# Nanobody design against a SET domain-containing protein

The target is a SET domain-containing protein from Mesangiospermae: MPAAKKNSDNSRIGHAFNKLLKQIGNPVEFELPDWFIKPKAIPYVFIKRNIYLTKRIKRRLEDDGIFCSCTASPGSSGVCDRDCHCGMLLSSCSSGCKCGNSCLNKPFQNRPVKKMKLVQTEKCGAGIVADEDIKRGEFVIEYVGEVIDDQTCEERLWKMKHLGETNFYLCEINRDMVIDATYKGNKSRYINHSCCPNTEMQKWIIDGETRIGIFATRDIKKGENLTYDYQYEFLHDSLIAYC

The starting nanobody, numbered sequentially like the target, is: QVQLQESGGGLVQAGGSLTLSCAVSGLILGLYSYGWFRQAPGKEREFVAAIRRLGGRTYYTDSVKGRFTISRDNAKNTVFLQMNSLKPEDTAVYYCAARDPGGGDDYSNEDDYDYWGQGTQVTVSS

Co-folded model of the target and the binder:
């Protein structure tokens, strides 16, 4: 493990300095620079897909009896449209489905990430806005990061607490799968919370792998803030809600 | 400076409902697990409910399962205890507590909780 303790907690330094000033009396009111008080976000490395730091267990949907019987309709460009049983259960089609290469149930595959811009907000820190119109139901972006287990997550949280870190991006799928976008990820980490969101997180099973997609819940105009409801599943450093 | 402040207690008739709130300052809410404990007069403090950091898994003592719900709102830095179908034996002072990450899997052990509130009285009349 590289020496993560070299990343000092600037807020702790500022606290200690202000404490010292109070001990020597009341000579001058002093505020530390913002970088001492509000540590900057840790830079992250862009990745396209999850990086597994724990054992990866594939889930075979055929063993759960999940498959479809979709067939091509006249005039249709493919099969497994809106009413596909697998798609309605948030699962990709498998070999038990006879839809073949014409399958439209590809929620992540060959779907370009929507254009979006990182913005600075006054209350929430970084945020993200749509940089194109997005139709209801469209795939926006996959939430990716380092996939870790519960024990590793506990260790990282302990370290973050003791280092005074406030720049963290975590999504817990279940006890054995946590996606940590703190160090490696993509722009999805900047999507803020709202009680009335315009996107939602969906947990899909794609070729036996659980993947997290962000999908529009309504039409979204270029320039609108992108949000979803964090619930308990996400822990991000900018938790101020858009409501 | 870490502070936990309970509110929402009071007098309620049996069968009624109350929502307790625990305002947390000095902690990043999602990094810690939180528990509710209660102490009836003349009795030892007992575990009621806990909510685990990140992911929000919950735990309940048997006598409150199905009636009480622990939750949290990270944006408001607040932990809640929704108490429904209240019974006279639920009468107690209710305490909010926080524990560091890295503890064991037994969330009912009060010795693992590092920060405590002052408590709020809940009285359930028959």
């Amino acid at each position: 493990m590289p020496a993560a303790k070299k990343n000092s907690d600037n807020s702790r330094i500022g606290h200690a300095f202000n404490k010292l000033l109070k001990q020597i009396g009341n000579p001058v009111e002093f505020e530390l620079p913002d970088w001492f008080i509000k540590p900057k976000a840790i830079p992250y490395v862009f990745i396209k897909r999850n990086i597994y730091l724990t054992k990866r267990i594939k889930r075979r949907l055929e063993d759960d009896g999940i498959f479809c019987s979709c067939t091509a309709s006249p005039g249709s460009s493919g099969v497994c449209d809106r009413d596909c049983h697998c798609g309605m259960l948030l699962s990709s089609c498998s070999s038990g489905c006879k839809c073949g290469n014409s399958c439209l149930n590809k929620p992540f595959q060959n779907r370009p990430v929507k254009k979006m811009k990182l913005v600075q907000t006054e209350k929430c820190g970084a945020g993200i806005v749509a940089d194109e119109d997005i139709k209801r139901g469209e795939f926006v972006i996959e939430y990716v990061g380092e996939v870790i287990d519960d024990q590793t997550c506990e260790e990282r949280l302990w370290k973050m607490k003791h280092l005074g870190e406030t720049n963290f991006y975590l999504c817990e799928i279940n006890r054995d799968m946590v996606i940590d976008a703190t160090y490696k990820g993509n722009k999805s980490r900047y999507i803020n919370h709202s009680c009335c969101p315009n996107t939602e997180m969906q947990k899909w099973i794609i070729d036996g792998e659980t993947r997290i997609g962000i999908f529009a819940t309504r039409d979204i105009k270029k320039g609108e803030n992108l949000t979803y409801d964090y619930q308990y599943e996400f822990l991000h450093d900018s938790l101020i809600a858009y409501c | 400076q870490v502070q936990l402040q309970e509110s929402g207690g009071g007098l309620v008739q049996a069968g009624g409902s109350l929502t307790l709130s625990c305002a947390v300052s000095g902690l990043i809410l999602g990094l810690y697990s939180y528990g509710w404990f209660r102490q009836a007069p003349g009795k030892e403090r007992e575990f009621v409910a806990a909510i685990r950091r990140l992911g929000g898994r919950t735990y309940y003592t048997d006598s409150v399962k199905g009636r009480f719900t622990i939750s949290r709102d990270n944006a408001k830095n607040t932990v809640f205890l929704q108490m429904n179908s209240l019974k006279p034996e639920d009468t107690a002072v209710y305490y909010c507590a926080a524990r560091d990450p890295g503890g064991g899997d037994d969330y009912s052990n009060e010795d693992d909780y590092d920060y405590w509130g002052q408590g709020t009285q809940v009285t359930v009349s028959s």

All structures and binding outcomes here come from computation, and none from experiment.

1. The mutation L31E, in the binder's CDR1, comes out behind the starting design in the prediction. It replaces a hydrophobic side chain with a negatively charged one. Neither version settles into a reliable pose on the target, so no contact can account for the difference. The starting design serves as the running best.

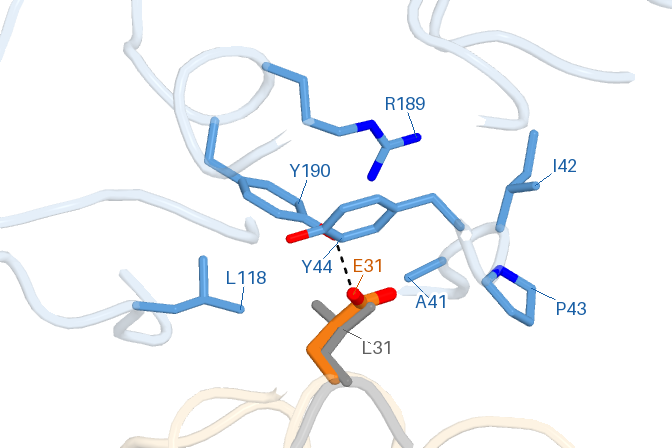
L31E near target Tyr44, Arg189 and Tyr190, with the old binder overlaid on the new pose, the old side chain in gray, the new one in orange and target residues in blue. These views use one predicted model apiece and draw its polar contacts as dashes; the discussion ignores those that don't recur across predictions.

2. With Y59W in CDR2, the design comes out about level with the running best in the prediction. Binder Tyr59 has no dependable placement against the target, and the larger Trp59 makes no consistent contact with it. The extra ring surface seems to go unused, and Tyr59 stays.

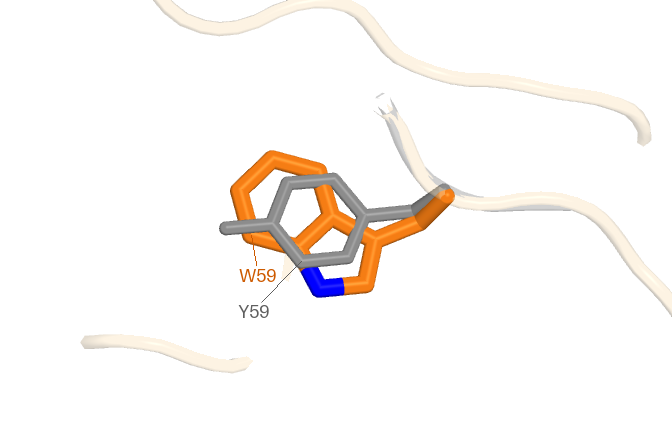
Y59W, with the old binder overlaid on the new pose and no target residue near enough to draw.

3. G102F puts an aromatic ring into CDR3, and the design falls behind in the prediction. Phenylalanine adds bulk and allows fewer backbone conformations than glycine. The pose is uncertain with either residue, however, so the contacts offer no explanation. The binder keeps Gly102.

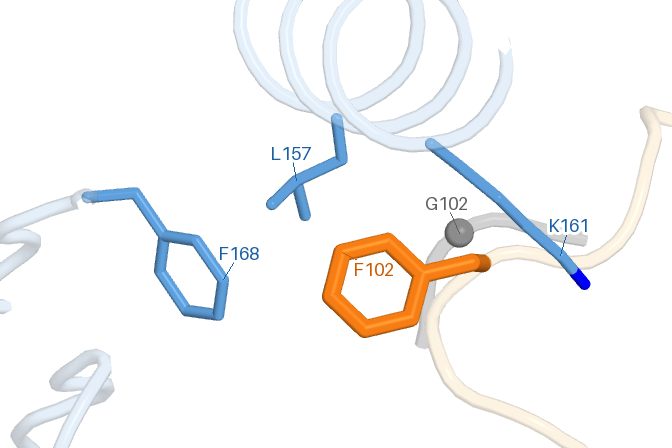
G102F near target Leu157, Lys161 and Phe168, with the old binder overlaid on the new pose.

4. L31M in CDR1 comes out ahead in the prediction. Where the Leu31 binder has no reliable pose, Met31 rests against target Leu157, Lys161, Phe168 and Leu235. This patch is largely hydrophobic, counting the carbon stretch of the lysine side chain. Methionine is longer than leucine, unbranched and flexible, which probably helps it fit among these residues. This design becomes the running best.

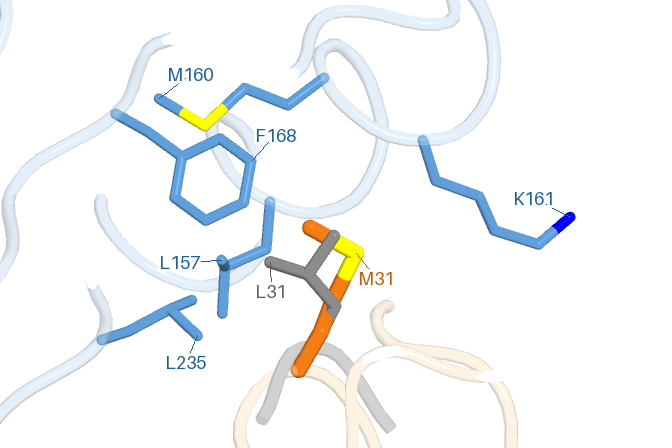
L31M with target Leu157, Met160, Lys161, Phe168 and Leu235.

5. Adding L54F in CDR2 puts the design far ahead in the prediction. Binder Leu54 lies against target Leu170, Glu172, Phe234 and Leu235. Phe54 keeps those neighbors and also reaches target Cys153, Leu157, Cys171 and Val178, suggesting that the ring fills a mostly hydrophobic pocket that leucine only partly occupies.

Some contacts are given up: binder Met31 leaves target Leu157, and binder Arg53 loses its hydrogen bond to the backbone of target Asp150 and its packing against Cys153. The fuller pocket appears to outweigh these losses. The running best now carries L31M and L54F.

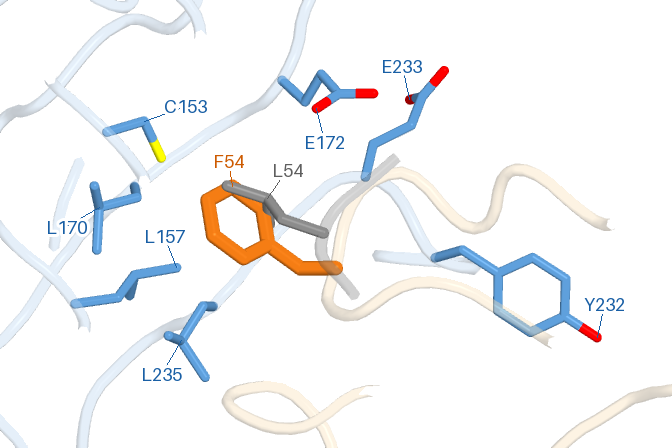
L54F with target Cys153, Leu157, Leu170, Glu172 and Leu235.

6. The reversion M31L comes out far behind in the prediction. In the running best, binder Met31 touches target Lys161, Phe168 and Leu235. With Leu31 the pose shifts, and the side chain meets target Leu157 and Phe168 but loses Lys161 and Leu235. The shorter, branched leucine apparently cannot span the same patch. Methionine is thus favored over leucine whether binder position 54 holds Leu or Phe, and it is retained.

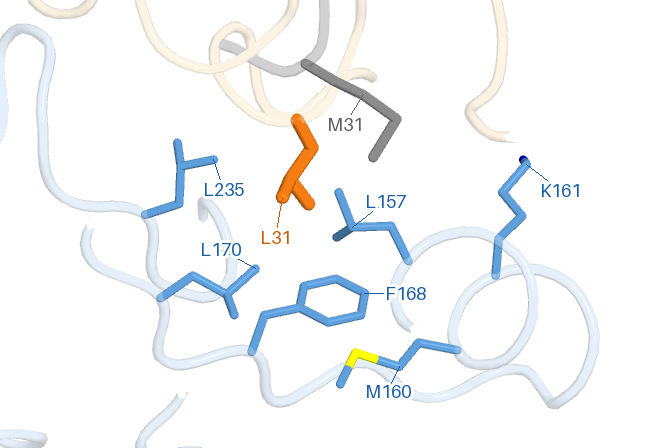
M31L with target Leu157, Lys161, Phe168 and Leu235.

7. F54W enlarges the aromatic side chain in CDR2 and leaves the design far behind in the prediction. Binder Phe54 is surrounded by the target pocket that includes Cys153, Leu170, Val178 and Phe234, whereas the Trp54 design has no dependable pose. The pocket may have room for a phenyl ring but not for the wider indole. Phe54 stays.

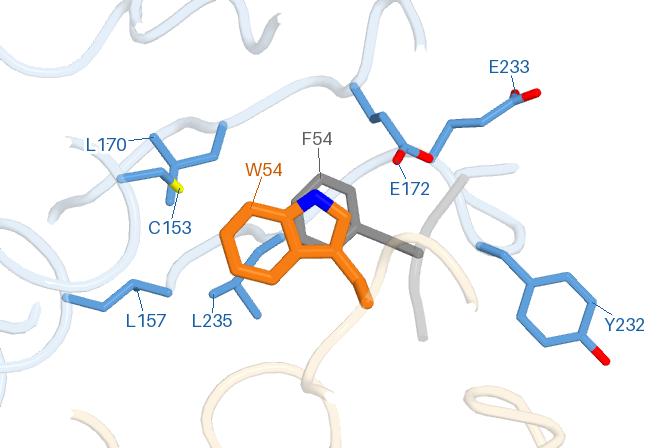
F54W with target Cys153, Leu157, Leu170, Glu172 and Leu235.

8. The design with Y32V in CDR1 comes out ahead in the prediction. Binder Tyr32 and Val32 both lie against target Lys161, so the contact survives with a much smaller side chain. The gain appears in CDR3, where binder Tyr115 now forms a hydrogen bond to that same lysine. Removing the bulky ring may give these side chains room to meet. Y32V joins L31M and L54F in the running best.

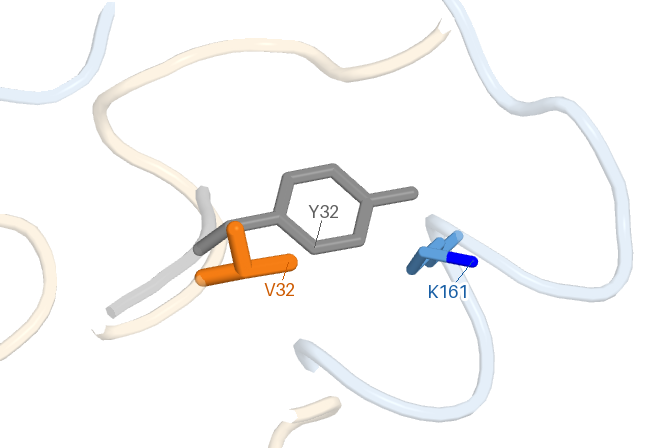
Y32V with target Lys161.

9. R52Y, in CDR2, lands far behind the running best in the prediction. Binder Arg52 forms salt bridges with target Asp150 and Glu154, while the neutral Tyr52 offers only a hydrogen bond to Glu154. The pose shifts too. Binder Leu29 picks up target Leu239 and binder Arg53 picks up target Leu235, but binder Met31, Val32 and Ile51 lose target Leu235, Lys161 and Tyr232, respectively. A positive charge facing this acidic helix probably helps hold the whole binder in place, and Arg52 is kept.

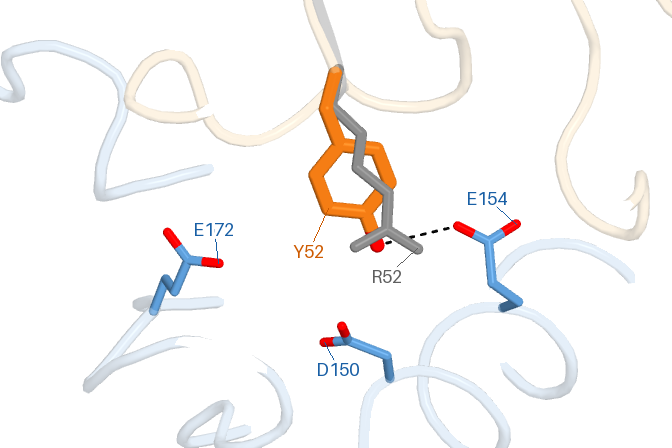
R52Y near target Asp150, Glu154 and Glu172, with the old binder overlaid on the new pose.

10. With D100H in CDR3, the design comes out far behind in the prediction. Binder Asp100 sits against target Lys161 and forms a salt bridge with it. His100 has no consistent target contact, and the binder adopts a different pose. Histidine cannot supply the negative charge that complements lysine, which is a likely reason for the loss. Asp100 remains.

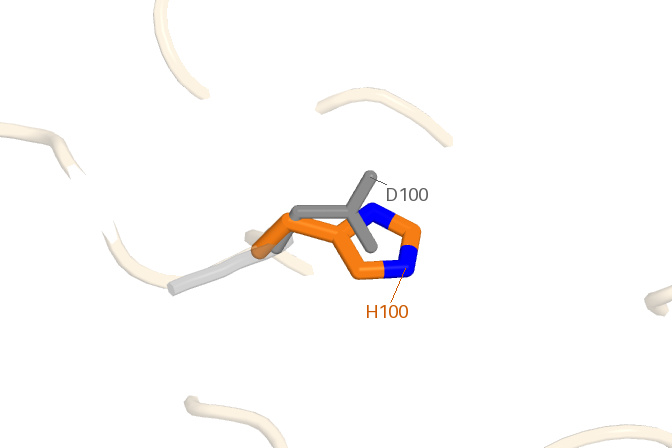
D100H, with the old binder overlaid on the new pose and no target residue within drawing range.

11. Shrinking the CDR2 side chain with F54V puts the design far behind in the prediction. The extensive packing of binder Phe54 gives way to an uncertain pose with Val54. Valine is hydrophobic but presumably too short to fill the pocket. Together with the leucine and tryptophan results, this points to a need for the right size and shape as well as hydrophobicity. The running best keeps Phe54.

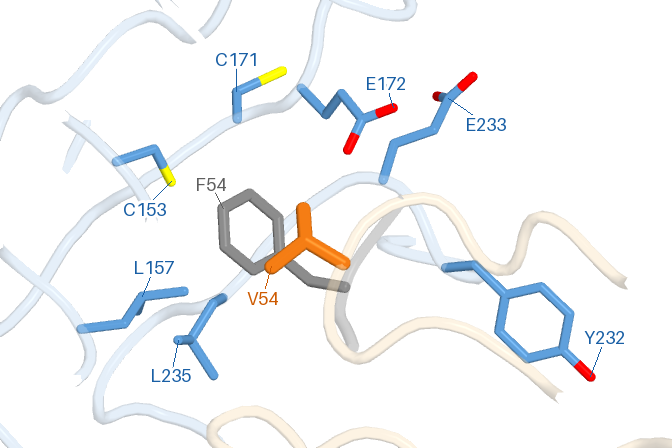
F54V with target Cys153, Leu157, Cys171 and Leu235, the variant being overlaid on the earlier design's pose.

12. G102R in CDR3 comes out far behind in the prediction. Binder Gly102 uses its backbone to hydrogen-bond to target Glu154. Arg102 might seem a natural partner for that acid, but the binder takes a different pose in which the arginine only grazes target Arg175. Since phenylalanine also loses ground here, the loop may depend on glycine's small size or backbone freedom. Gly102 is retained.

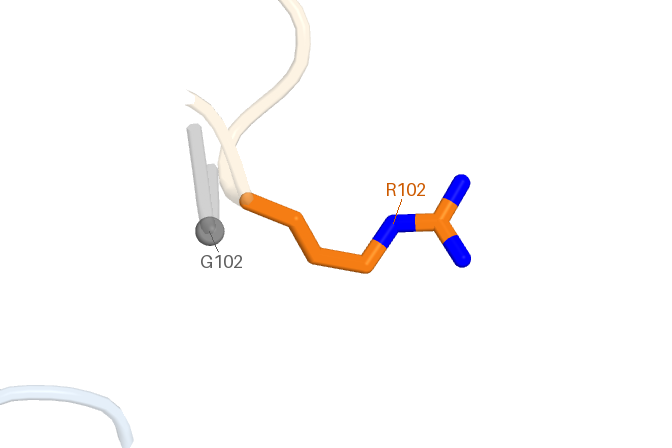
G102R, with the old binder overlaid on the new pose and no target residue close enough to show.

13. After R53M in CDR2, the design is far behind in the prediction. Binder Arg53 forms salt bridges with target Asp150, Glu154 and Glu172 and leans on Leu157, while the Met53 design finds no reliable pose. Methionine preserves a long side chain but removes the charge, so pairing with the acidic cluster is probably arginine's main contribution. Arg53 stays.

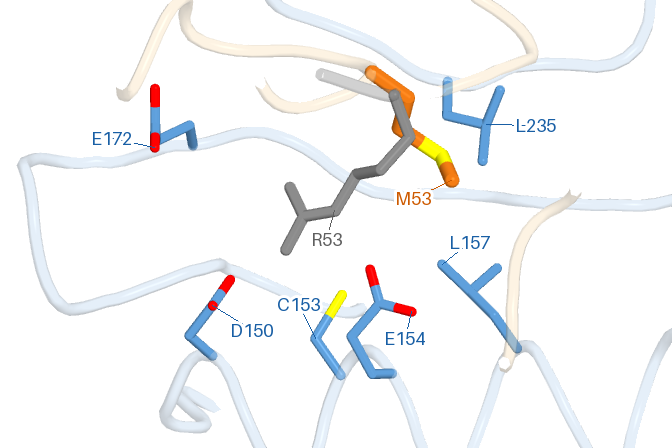
R53M with target Asp150, Glu154, Leu157 and Glu172.

14. G55E, also in CDR2, leaves the design far behind in the prediction. Binder Gly55 makes a backbone-to-backbone hydrogen bond with target Tyr232, and with Glu55 the pose becomes uncertain. A side chain could obstruct that close approach or strain the loop, and a negative charge may be unwelcome near target Glu172 and Glu233. This mutation alone cannot separate those effects. The binder keeps Gly55.

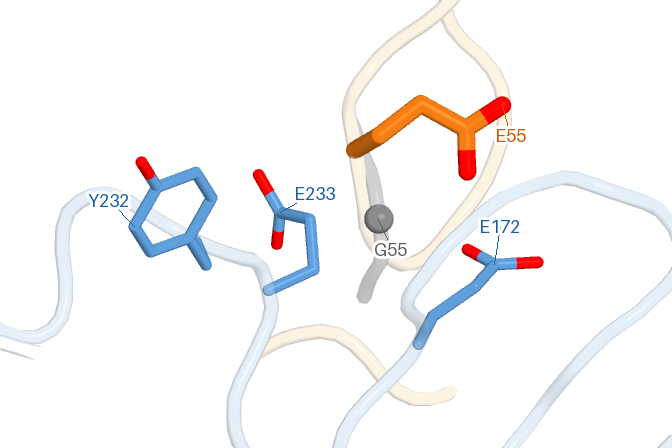
G55E with target Glu172, Tyr232 and Glu233.

15. The CDR3 mutation P101L comes out far behind in the prediction. Binder Pro101 nestles against Leu157 and Trp158 on a target helix. With Leu101 the binder sits in a different pose, and the residue instead makes a backbone hydrogen bond to target Arg175. Both side chains are nonpolar, so proline's compact ring and its restraint on the loop are probably what matter. Pro101 is kept.

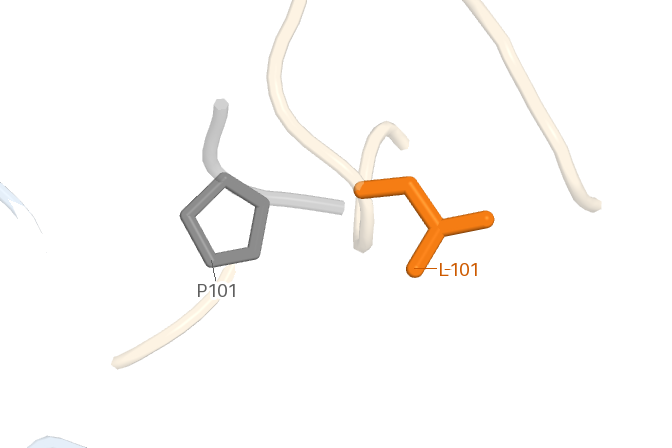
P101L, with the old binder overlaid on the new pose and no target residue near enough to appear.

The overall best design carries L31M, Y32V and L54F. It comes out far ahead of the start in the prediction, and its interface is modelled with confidence. Its sequence is: QVQLQESGGGLVQAGGSLTLSCAVSGLILGMVSYGWFRQAPGKEREFVAAIRRFGGRTYYTDSVKGRFTISRDNAKNTVFLQMNSLKPEDTAVYYCAARDPGGGDDYSNEDDYDYWGQGTQVTVSS

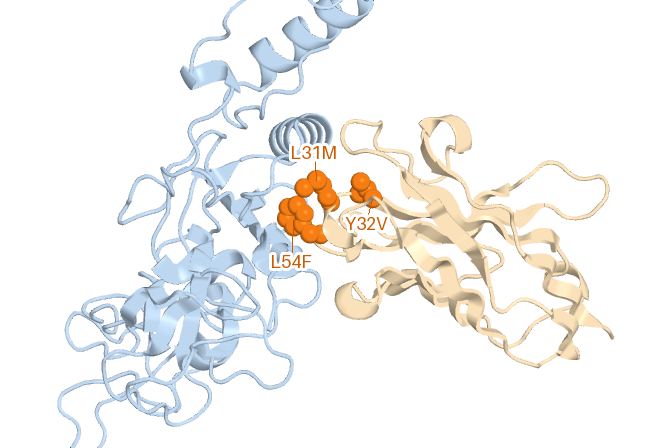
The whole final complex, with the target in pale blue, the binder in pale orange and the side chains that differ from the start as orange spheres.

For this target, the predictions favor hydrophobic side chains of well-matched shape, flanked by complementary charges. Binder Phe54 fills the pocket around target Cys153, Leu157, Leu170, Val178 and Phe234, and the flexible binder Met31 spans target Lys161, Phe168 and Leu235. Positive charges at binder Arg52 and Arg53 meet target Asp150 and Glu154, with target Glu172 paired by binder Arg53 and Arg57. Target Lys161 is best served by an acid at binder position 100 and by the small binder Val32, which accompanies a hydrogen bond from binder Tyr115.

The predictions also favor keeping binder Gly55 and Gly102 for their backbone hydrogen bonds to target Tyr232 and Glu154, and binder Pro101 for its fit against target Leu157 and Trp158. On the binder, they argue against leucine or glutamate at position 31, tryptophan or smaller aliphatic residues at 54, loss of charge at 52, 53 or 100, and larger side chains at 55, 101 or 102.